# Designing a Minibinder Against a GNAT Family N-Acetyltransferase

The target is a GNAT family N-acetyltransferase from Glutamicibacter, and the binder is a 63-residue minibinder.

Target sequence: MNGTGNELAIERIDVQHEAAVQQLFQSNREYCVRVTGAPATADAAFKALSELPPGVDAQNKIDLGLWEGSELAVFADLILGWPHADTAHIGLLMVSTSAKSRGYGRRMHEEVLNLVAKHPQITRLRISIVQSNADLAEGFWQRMGYRNTGESFAYTAGTVQSTAHIWMRPVGRSTGAQGERSL

Starting binder sequence: MKRLSTEEQKELFEEFLKENGLSENFDAKFVKSENGYYFFPELKDEELLKKFRQYYKDYEKRR

The structures described here, and the effect assigned to each sequence change, were computed by a structure prediction model; none of it was measured.

## Y38F and Y56F

The first mutant combined Y38F and Y56F and, modelled in complex with the target, seemed no different as a binder. The starting sequence therefore stayed the working design. Binder residue Y38 sits in a loop and had packed against the target's P54; as F38 it only grazed E51 and L52. Y56, in the second helix, had rested on the target's V15 and F46, and F56 kept both contacts while adding S50. Each mutation removes a hydroxyl and keeps the aromatic ring, so the ring probably matters more than the hydroxyl at position 56.

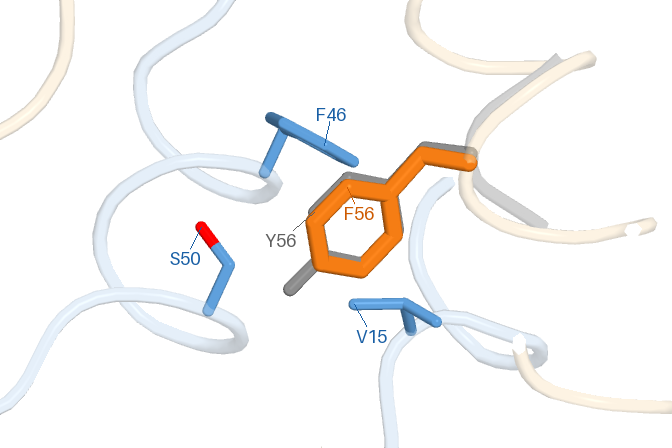
Y56F in close-up, with the old side chain in gray, the new one in orange and the target's V15, F46 and S50 in blue. Only one of the repeated predictions is pictured each time, with dashes for its possible hydrogen bonds; the text goes by what most predictions agree on, which may be fewer bonds.

## Q9A and R53N

Next came Q9A with R53N. Versus the working design, this mutant was predicted to be the weaker binder by a large margin, and it was dropped. In the first helix, the side chain of Q9 had hydrogen-bonded to the backbone of the target's S50. In the second, R53 had formed a salt bridge with the target's E18 and packed on F46. The model could not place the mutant reliably, so there are no new contacts to read. Alanine cannot make Q9's hydrogen bond and asparagine carries no charge to pair with E18, which may explain the loss, though the two mutations cannot be separated.

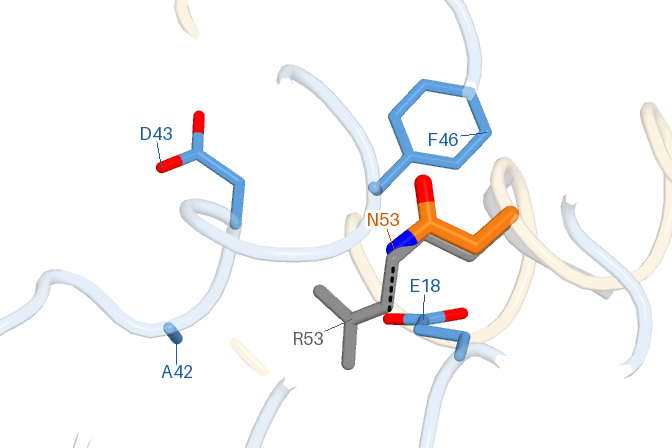
R53N in close-up, with the target's E18, A42, D43 and F46.

## F52V and Y56N

F52V and Y56N both fall in the binder's second helix. The pair was predicted to be strongly affinity-lowering, and the working design did not change. F52 had no lasting contact with the target, whereas Y56 packed on the target's V15 and F46. No trustworthy placement came out for the mutant. Asparagine is polar and has no ring to lay against F46, a plausible reason for the drop given that phenylalanine had been tolerated at the same position. A contribution from F52V cannot be excluded.

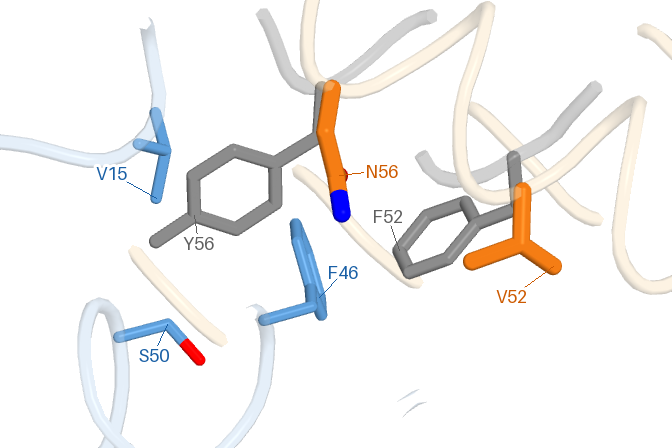
Y56N and F52V in close-up, the variant laid onto the earlier design's pose, with the target's V15, F46 and S50.

## F39Q, R53N and K57R

This mutant brought back R53N, now alongside F39Q and K57R. The combination was predicted to compromise affinity for the target severely, and it was not kept. F39, in a loop, had packed on the target's F46, K47 and E51. K57, in the second helix, had packed on V15 and Q16, paired with E18 and hydrogen-bonded to Q16 through its own backbone. Once more the predicted pose was too uncertain to interpret. K57R preserves the positive charge, so the likelier sources of trouble are the loss of charge at position 53 and of an aromatic ring at position 39.

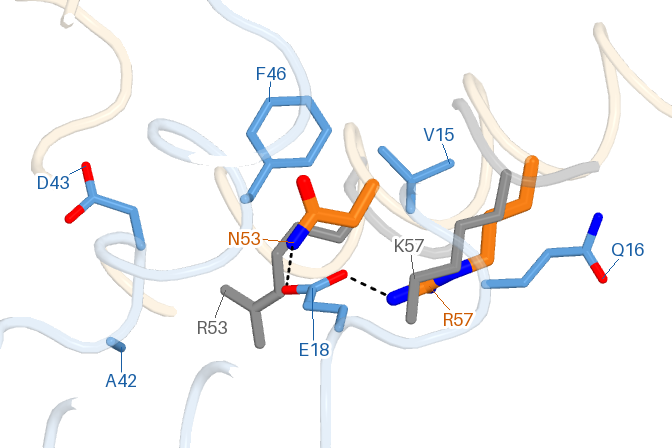
R53N and K57R in close-up, with the target's V15, Q16, E18, A42, D43 and F46.

## R3E and E42Q

R3E reversed a charge near the start of the binder, and E42Q neutralized one in its second strand. By prediction the mutant bound the target far more loosely, so the working design stood. R3 had been busy: its side chain hydrogen-bonded to the backbone of the target's L49 and K61, packed on A58 and K61, and formed a salt bridge with D63, despite the like charge of K61 nearby. E42 had no steady contact. The mutant's own interface could not be resolved with confidence, but a glutamate at position 3 would be expected to repel D63 where arginine had attracted it.

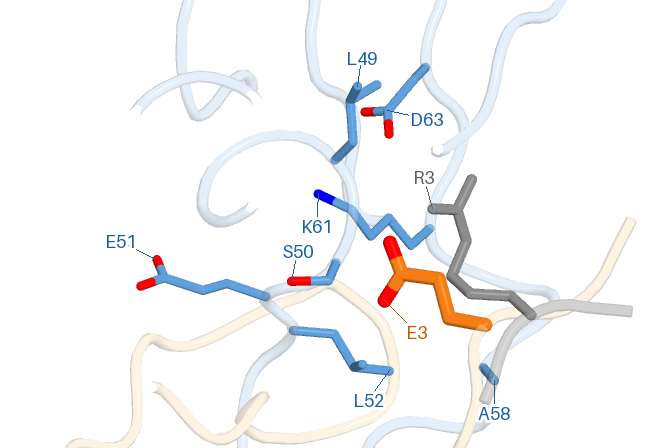
R3E in close-up, the variant laid onto the earlier design's pose, with the target's L49, S50, E51, L52, A58, K61 and D63.

## T6A and Y38K

T6A lies in the first helix and Y38K in the loop already probed by Y38F. In this mutant, recognition of the target was predicted to be improved over the working design, and both mutations were carried forward. T6 had only brushed the target's L52 and P53, while A6 packed on P54. K38 gave up Y38's contact with P54 for a faint one with E51. Nearby, the binder's E7 now packed on P54 and hydrogen-bonded to the backbone of G55. Small, apolar alanine may simply suit the target's proline-containing loop, but the gain belongs to the pair.

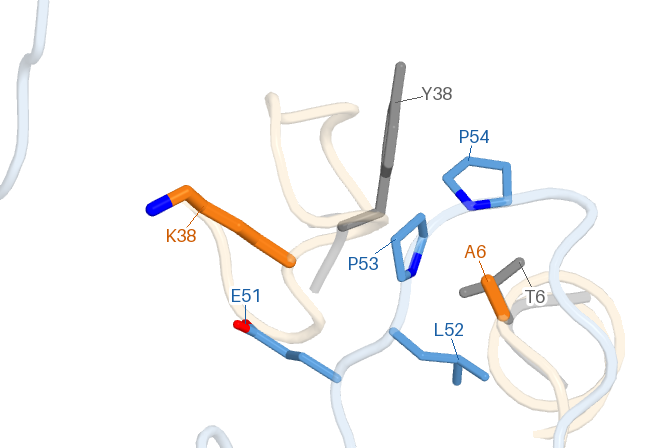
T6A and Y38K in close-up, with the target's E51, L52, P53 and P54.

## R3S, Y37L and K57I

Three contact residues changed together here: R3S, Y37L and K57I. Modelled with the target, the mutant was seemingly a much weaker binder, and it was set aside. R3 still held its hydrogen bonds and its salt bridge with D63 in the working design. Y37, in the loop, packed on the target's P54, and K57 paired with E18. None of the replacements could be located dependably. Serine and isoleucine carry no charge, so the salt bridges to D63 and E18 could not form; that probably contributed, but the role of Y37L remains unresolved.

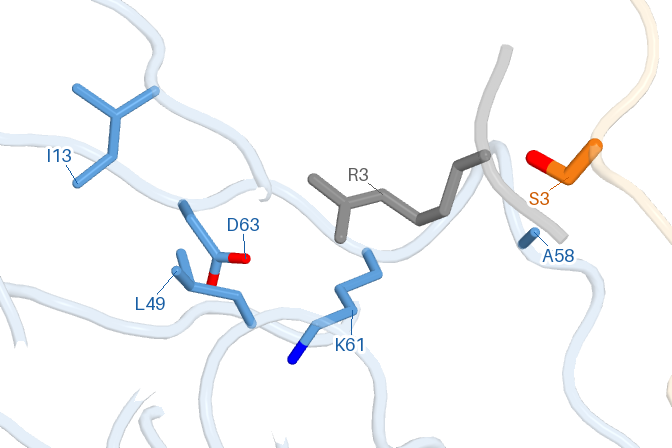
R3S in close-up, with the target's I13, L49, A58, K61 and D63.

## E7T and Y37E

E7T and Y37E altered two residues that both met the target's P54. Versus the working design, the mutant was predicted to be much the weaker binder, and the design was left as it was. E7 had also hydrogen-bonded to the backbone of the target's G55. In the mutant, neither T7 nor E37 kept a steady contact with the target. Swapping an aromatic ring for a charged side chain probably cost the packing at position 37, though E7T may have added to the damage.

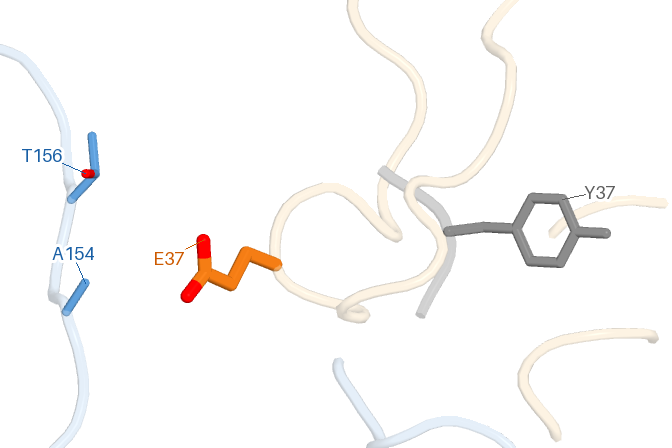
Y37E in close-up, the old binder laid onto the new pose, with the target's A154 and T156.

## S5P and E7D

S5P sits in the loop leading into the first helix, and E7D just inside that helix. The pair was predicted to be strongly affinity-lowering and was discarded. S5 had made only light contact with the target's L52, V56 and A58, while E7 packed on P54 and hydrogen-bonded to G55's backbone. The mutant's pose was not dependable enough to show what replaced these contacts. Aspartate keeps the negative charge of E7 but is shorter, so it may not have reached as well; the proline at position 5 is an equally open suspect.

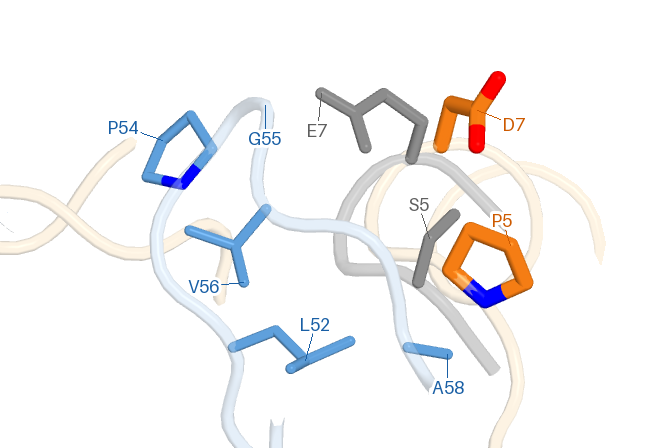
S5P and E7D in close-up, with the target's L52, P54, G55, V56 and A58.

## A6G and R53A

A6G revisited a residue introduced earlier, and R53A tried a third residue type at position 53. Together they were predicted to compromise affinity for the target badly, and the working design kept A6 and R53. A6 had packed on the target's P54. R53 had paired with E18 and packed on D43 and F46. The model offered no firm placement for either new residue. Alanine, like asparagine before it, cannot form the salt bridge with E18, which is the likeliest single reason.

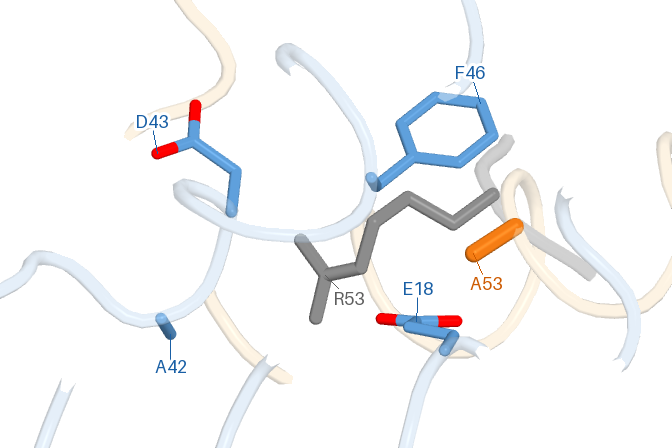
R53A in close-up, with the target's E18, A42, D43 and F46.

## K38G and L43I

K38G returned to the loop, and L43I made a conservative swap in the second strand. By prediction this mutant bound the target more tightly, and both mutations joined the working design. Neither residue did much directly: K38's light touch on the target's E51 became G38's light touch on P54, and position 43 had no steady contact before or after. The visible change was at the neighboring Y37, which left P54, packed on L52 and P53, and hydrogen-bonded to D77. Glycine, having no side chain, may have let the loop settle differently, though L43I cannot be ruled out as a contributor.

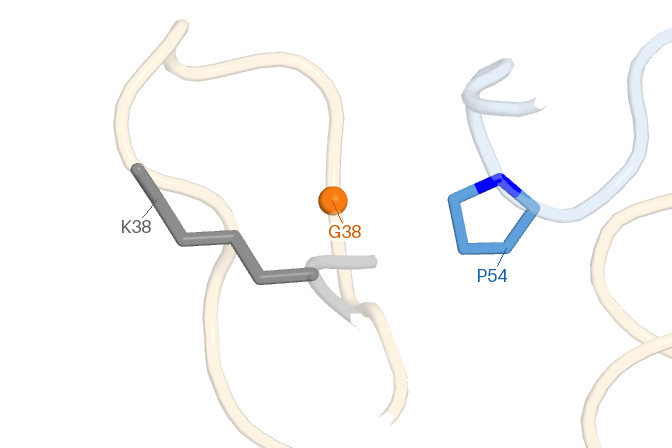
K38G in close-up, the old binder laid onto the new pose, with the target's P54.

## F40S and L49P

F40S changed the second strand and L49P the second helix. In this mutant, recognition of the target was predicted to be poorer than in the working design, so neither was retained. F40 had packed on the target's F46, K47 and E51, and L49 on D43; S40 and P49 had no steady contacts. Y37 also lost its packing on L52 and P53 and its hydrogen bond to D77. Serine is too small and polar to replace phenylalanine's packing, and that probably accounts for part of the decline.

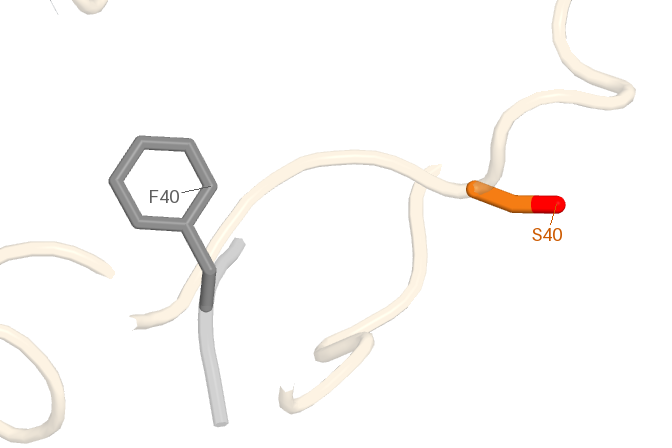
F40S in close-up, the old binder laid onto the new pose, with no target residue close enough to be drawn.

## F39P, F52Y and K57R

This mutant joined F39P in the loop with F52Y and K57R in the second helix. Modelled in complex with the target, it was seemingly a stronger binder, and all three mutations were carried forward. Position 39 had no steady contact in either version. Y52 packed on the target's F46 as F52 had. R57 kept the packing on V15 and the salt bridge with E18, and its backbone hydrogen-bonded to Q16. Elsewhere, the binder's E34 gained a salt bridge with K47 and packing on Y155, and G38 formed a backbone-to-backbone hydrogen bond with L52, while E7 lost its bond to G55. The new contacts in the loop may explain the gain, but not which mutation produced it.

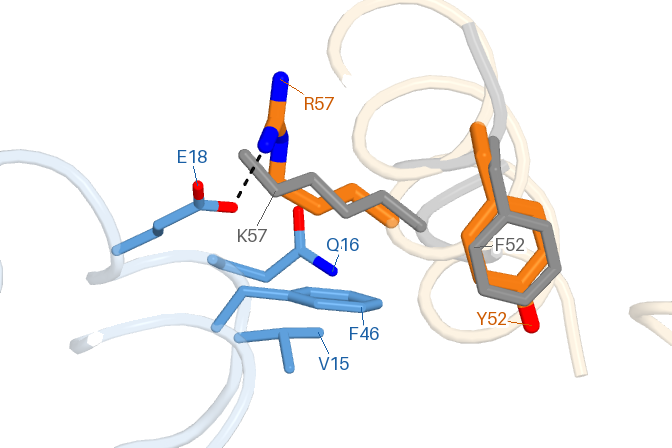
K57R and F52Y in close-up, with the target's V15, Q16, E18 and F46.

## G38K and E60Y

G38K restored the earlier lysine, and E60Y changed the end of the second helix. Versus the working design, the mutant was predicted to be far weaker, and it was rejected. Position 60 looked better on paper: E60 had sat close to the like-charged D14 of the target, whereas Y60 hydrogen-bonded to D14 and packed on it, V15 and Q16. In the loop, however, G38's backbone hydrogen bond to L52 disappeared, as did S33's bond to E51 and E34's salt bridge with K47. Those losses may have outweighed the gains at position 60.

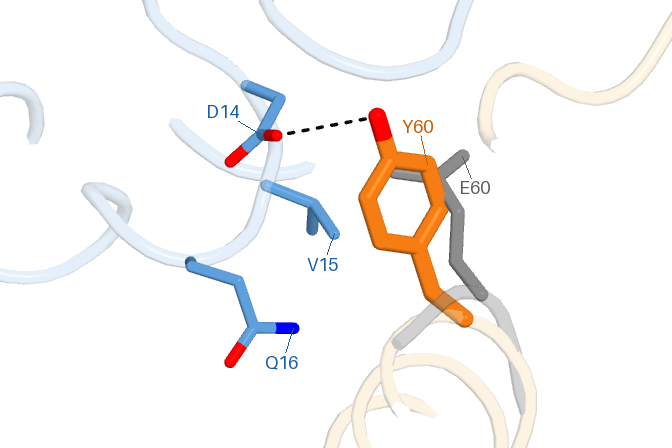
E60Y in close-up, with the target's D14, V15 and Q16.

## N35F, R57I and E60Y

E60Y appeared again, this time with N35F and R57I. The combination was predicted to be strongly affinity-lowering, and the working design was unchanged. Y60 again bonded to D14 and packed well. N35, a loop residue that had grazed the target's W82, became F35 and grazed G91 instead. R57 had held E18 in a salt bridge, while I57 only skimmed V15 and E18. Losing that charge is the clearest likely cause, and the extra contacts of Y60 evidently did not compensate.

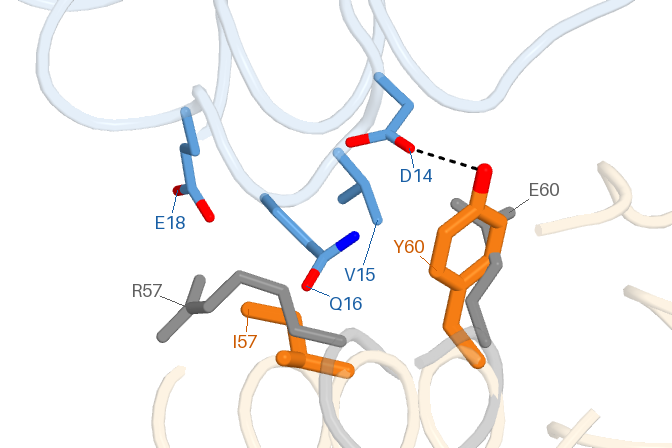
E60Y and R57I in close-up, with the target's D14, V15, Q16 and E18.

## R3L, N35Y and F40Y

R3L, N35Y and F40Y were tested together. They were predicted to compromise affinity for the target heavily, and none was adopted. L3 packed on the target's L52, A58 and K61 but lost R3's hydrogen bonds and its salt bridge with D63. Y35 gained packing on F153, Y155 and A164, and Y40 kept F40's packing while adding a hydrogen bond to D43. E34 lost its salt bridge with K47. The uncharged leucine at position 3 is a likely culprit, since the other two positions gained contacts.

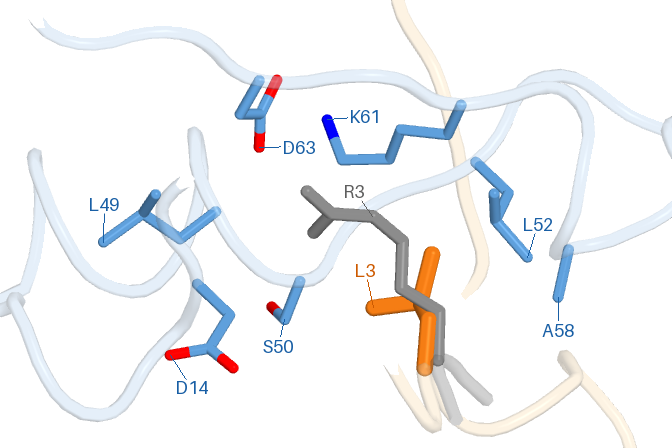
R3L in close-up, with the target's D14, L49, S50, L52, A58, K61 and D63.

## The final design

The best design overall is the one carrying T6A, Y38G, F39P, L43I, F52Y and K57R. It is predicted to bind far better than the starting sequence, with a confidently modelled interface.

Final binder sequence: MKRLSAEEQKELFEEFLKENGLSENFDAKFVKSENGYGPFPEIKDEELLKKYRQYYRDYEKRR

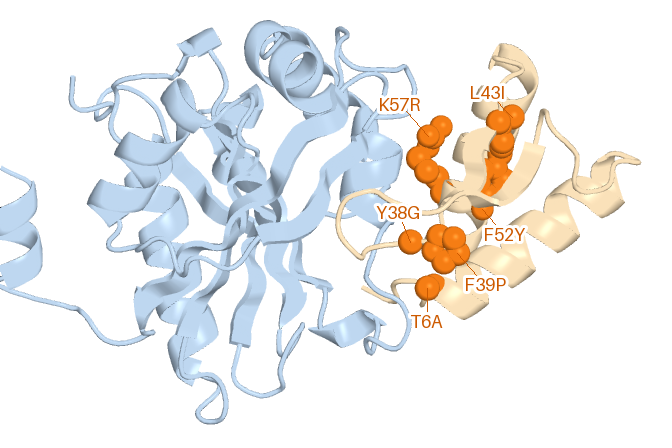
The whole final complex, with the target in pale blue, the binder in pale orange and the side chains that differ from the start as orange spheres.

## What this target wants from a binder

Mutations always came in groups, so these lessons are what the predictions favor, not proven effects of single residues.

The predictions favor positive charge at three binder positions. R3 faces the target's D63, and glutamate, serine and leucine there all appeared in much weaker mutants. R53 faces E18, and asparagine and alanine fared no better. Position 57 also faces E18: arginine featured in one improved mutant and one poor one, but isoleucine only in poor ones.

They also favor aromatic rings against the target's F46. Position 56 seems to accept tyrosine or phenylalanine, position 52 the same two, and F40 is best left alone. Y37 deserves the same care: it reaches L52, P53 and D77, and neither leucine nor glutamate was an adequate stand-in within the groups tested.

In the loop, small or rigid residues did well: glycine at 38 and proline at 39 both arrived with predicted gains. Alanine at position 6 suits the neighborhood of P54. Keeping Q9 and E7 is prudent, as every group that changed them was predicted to lose heavily.

What to avoid is removing charge opposite D63 or E18, putting polar residues where rings meet F46, and trusting added contacts alone. E60Y gained contacts both times and still sat in much weaker mutants, as did N35Y.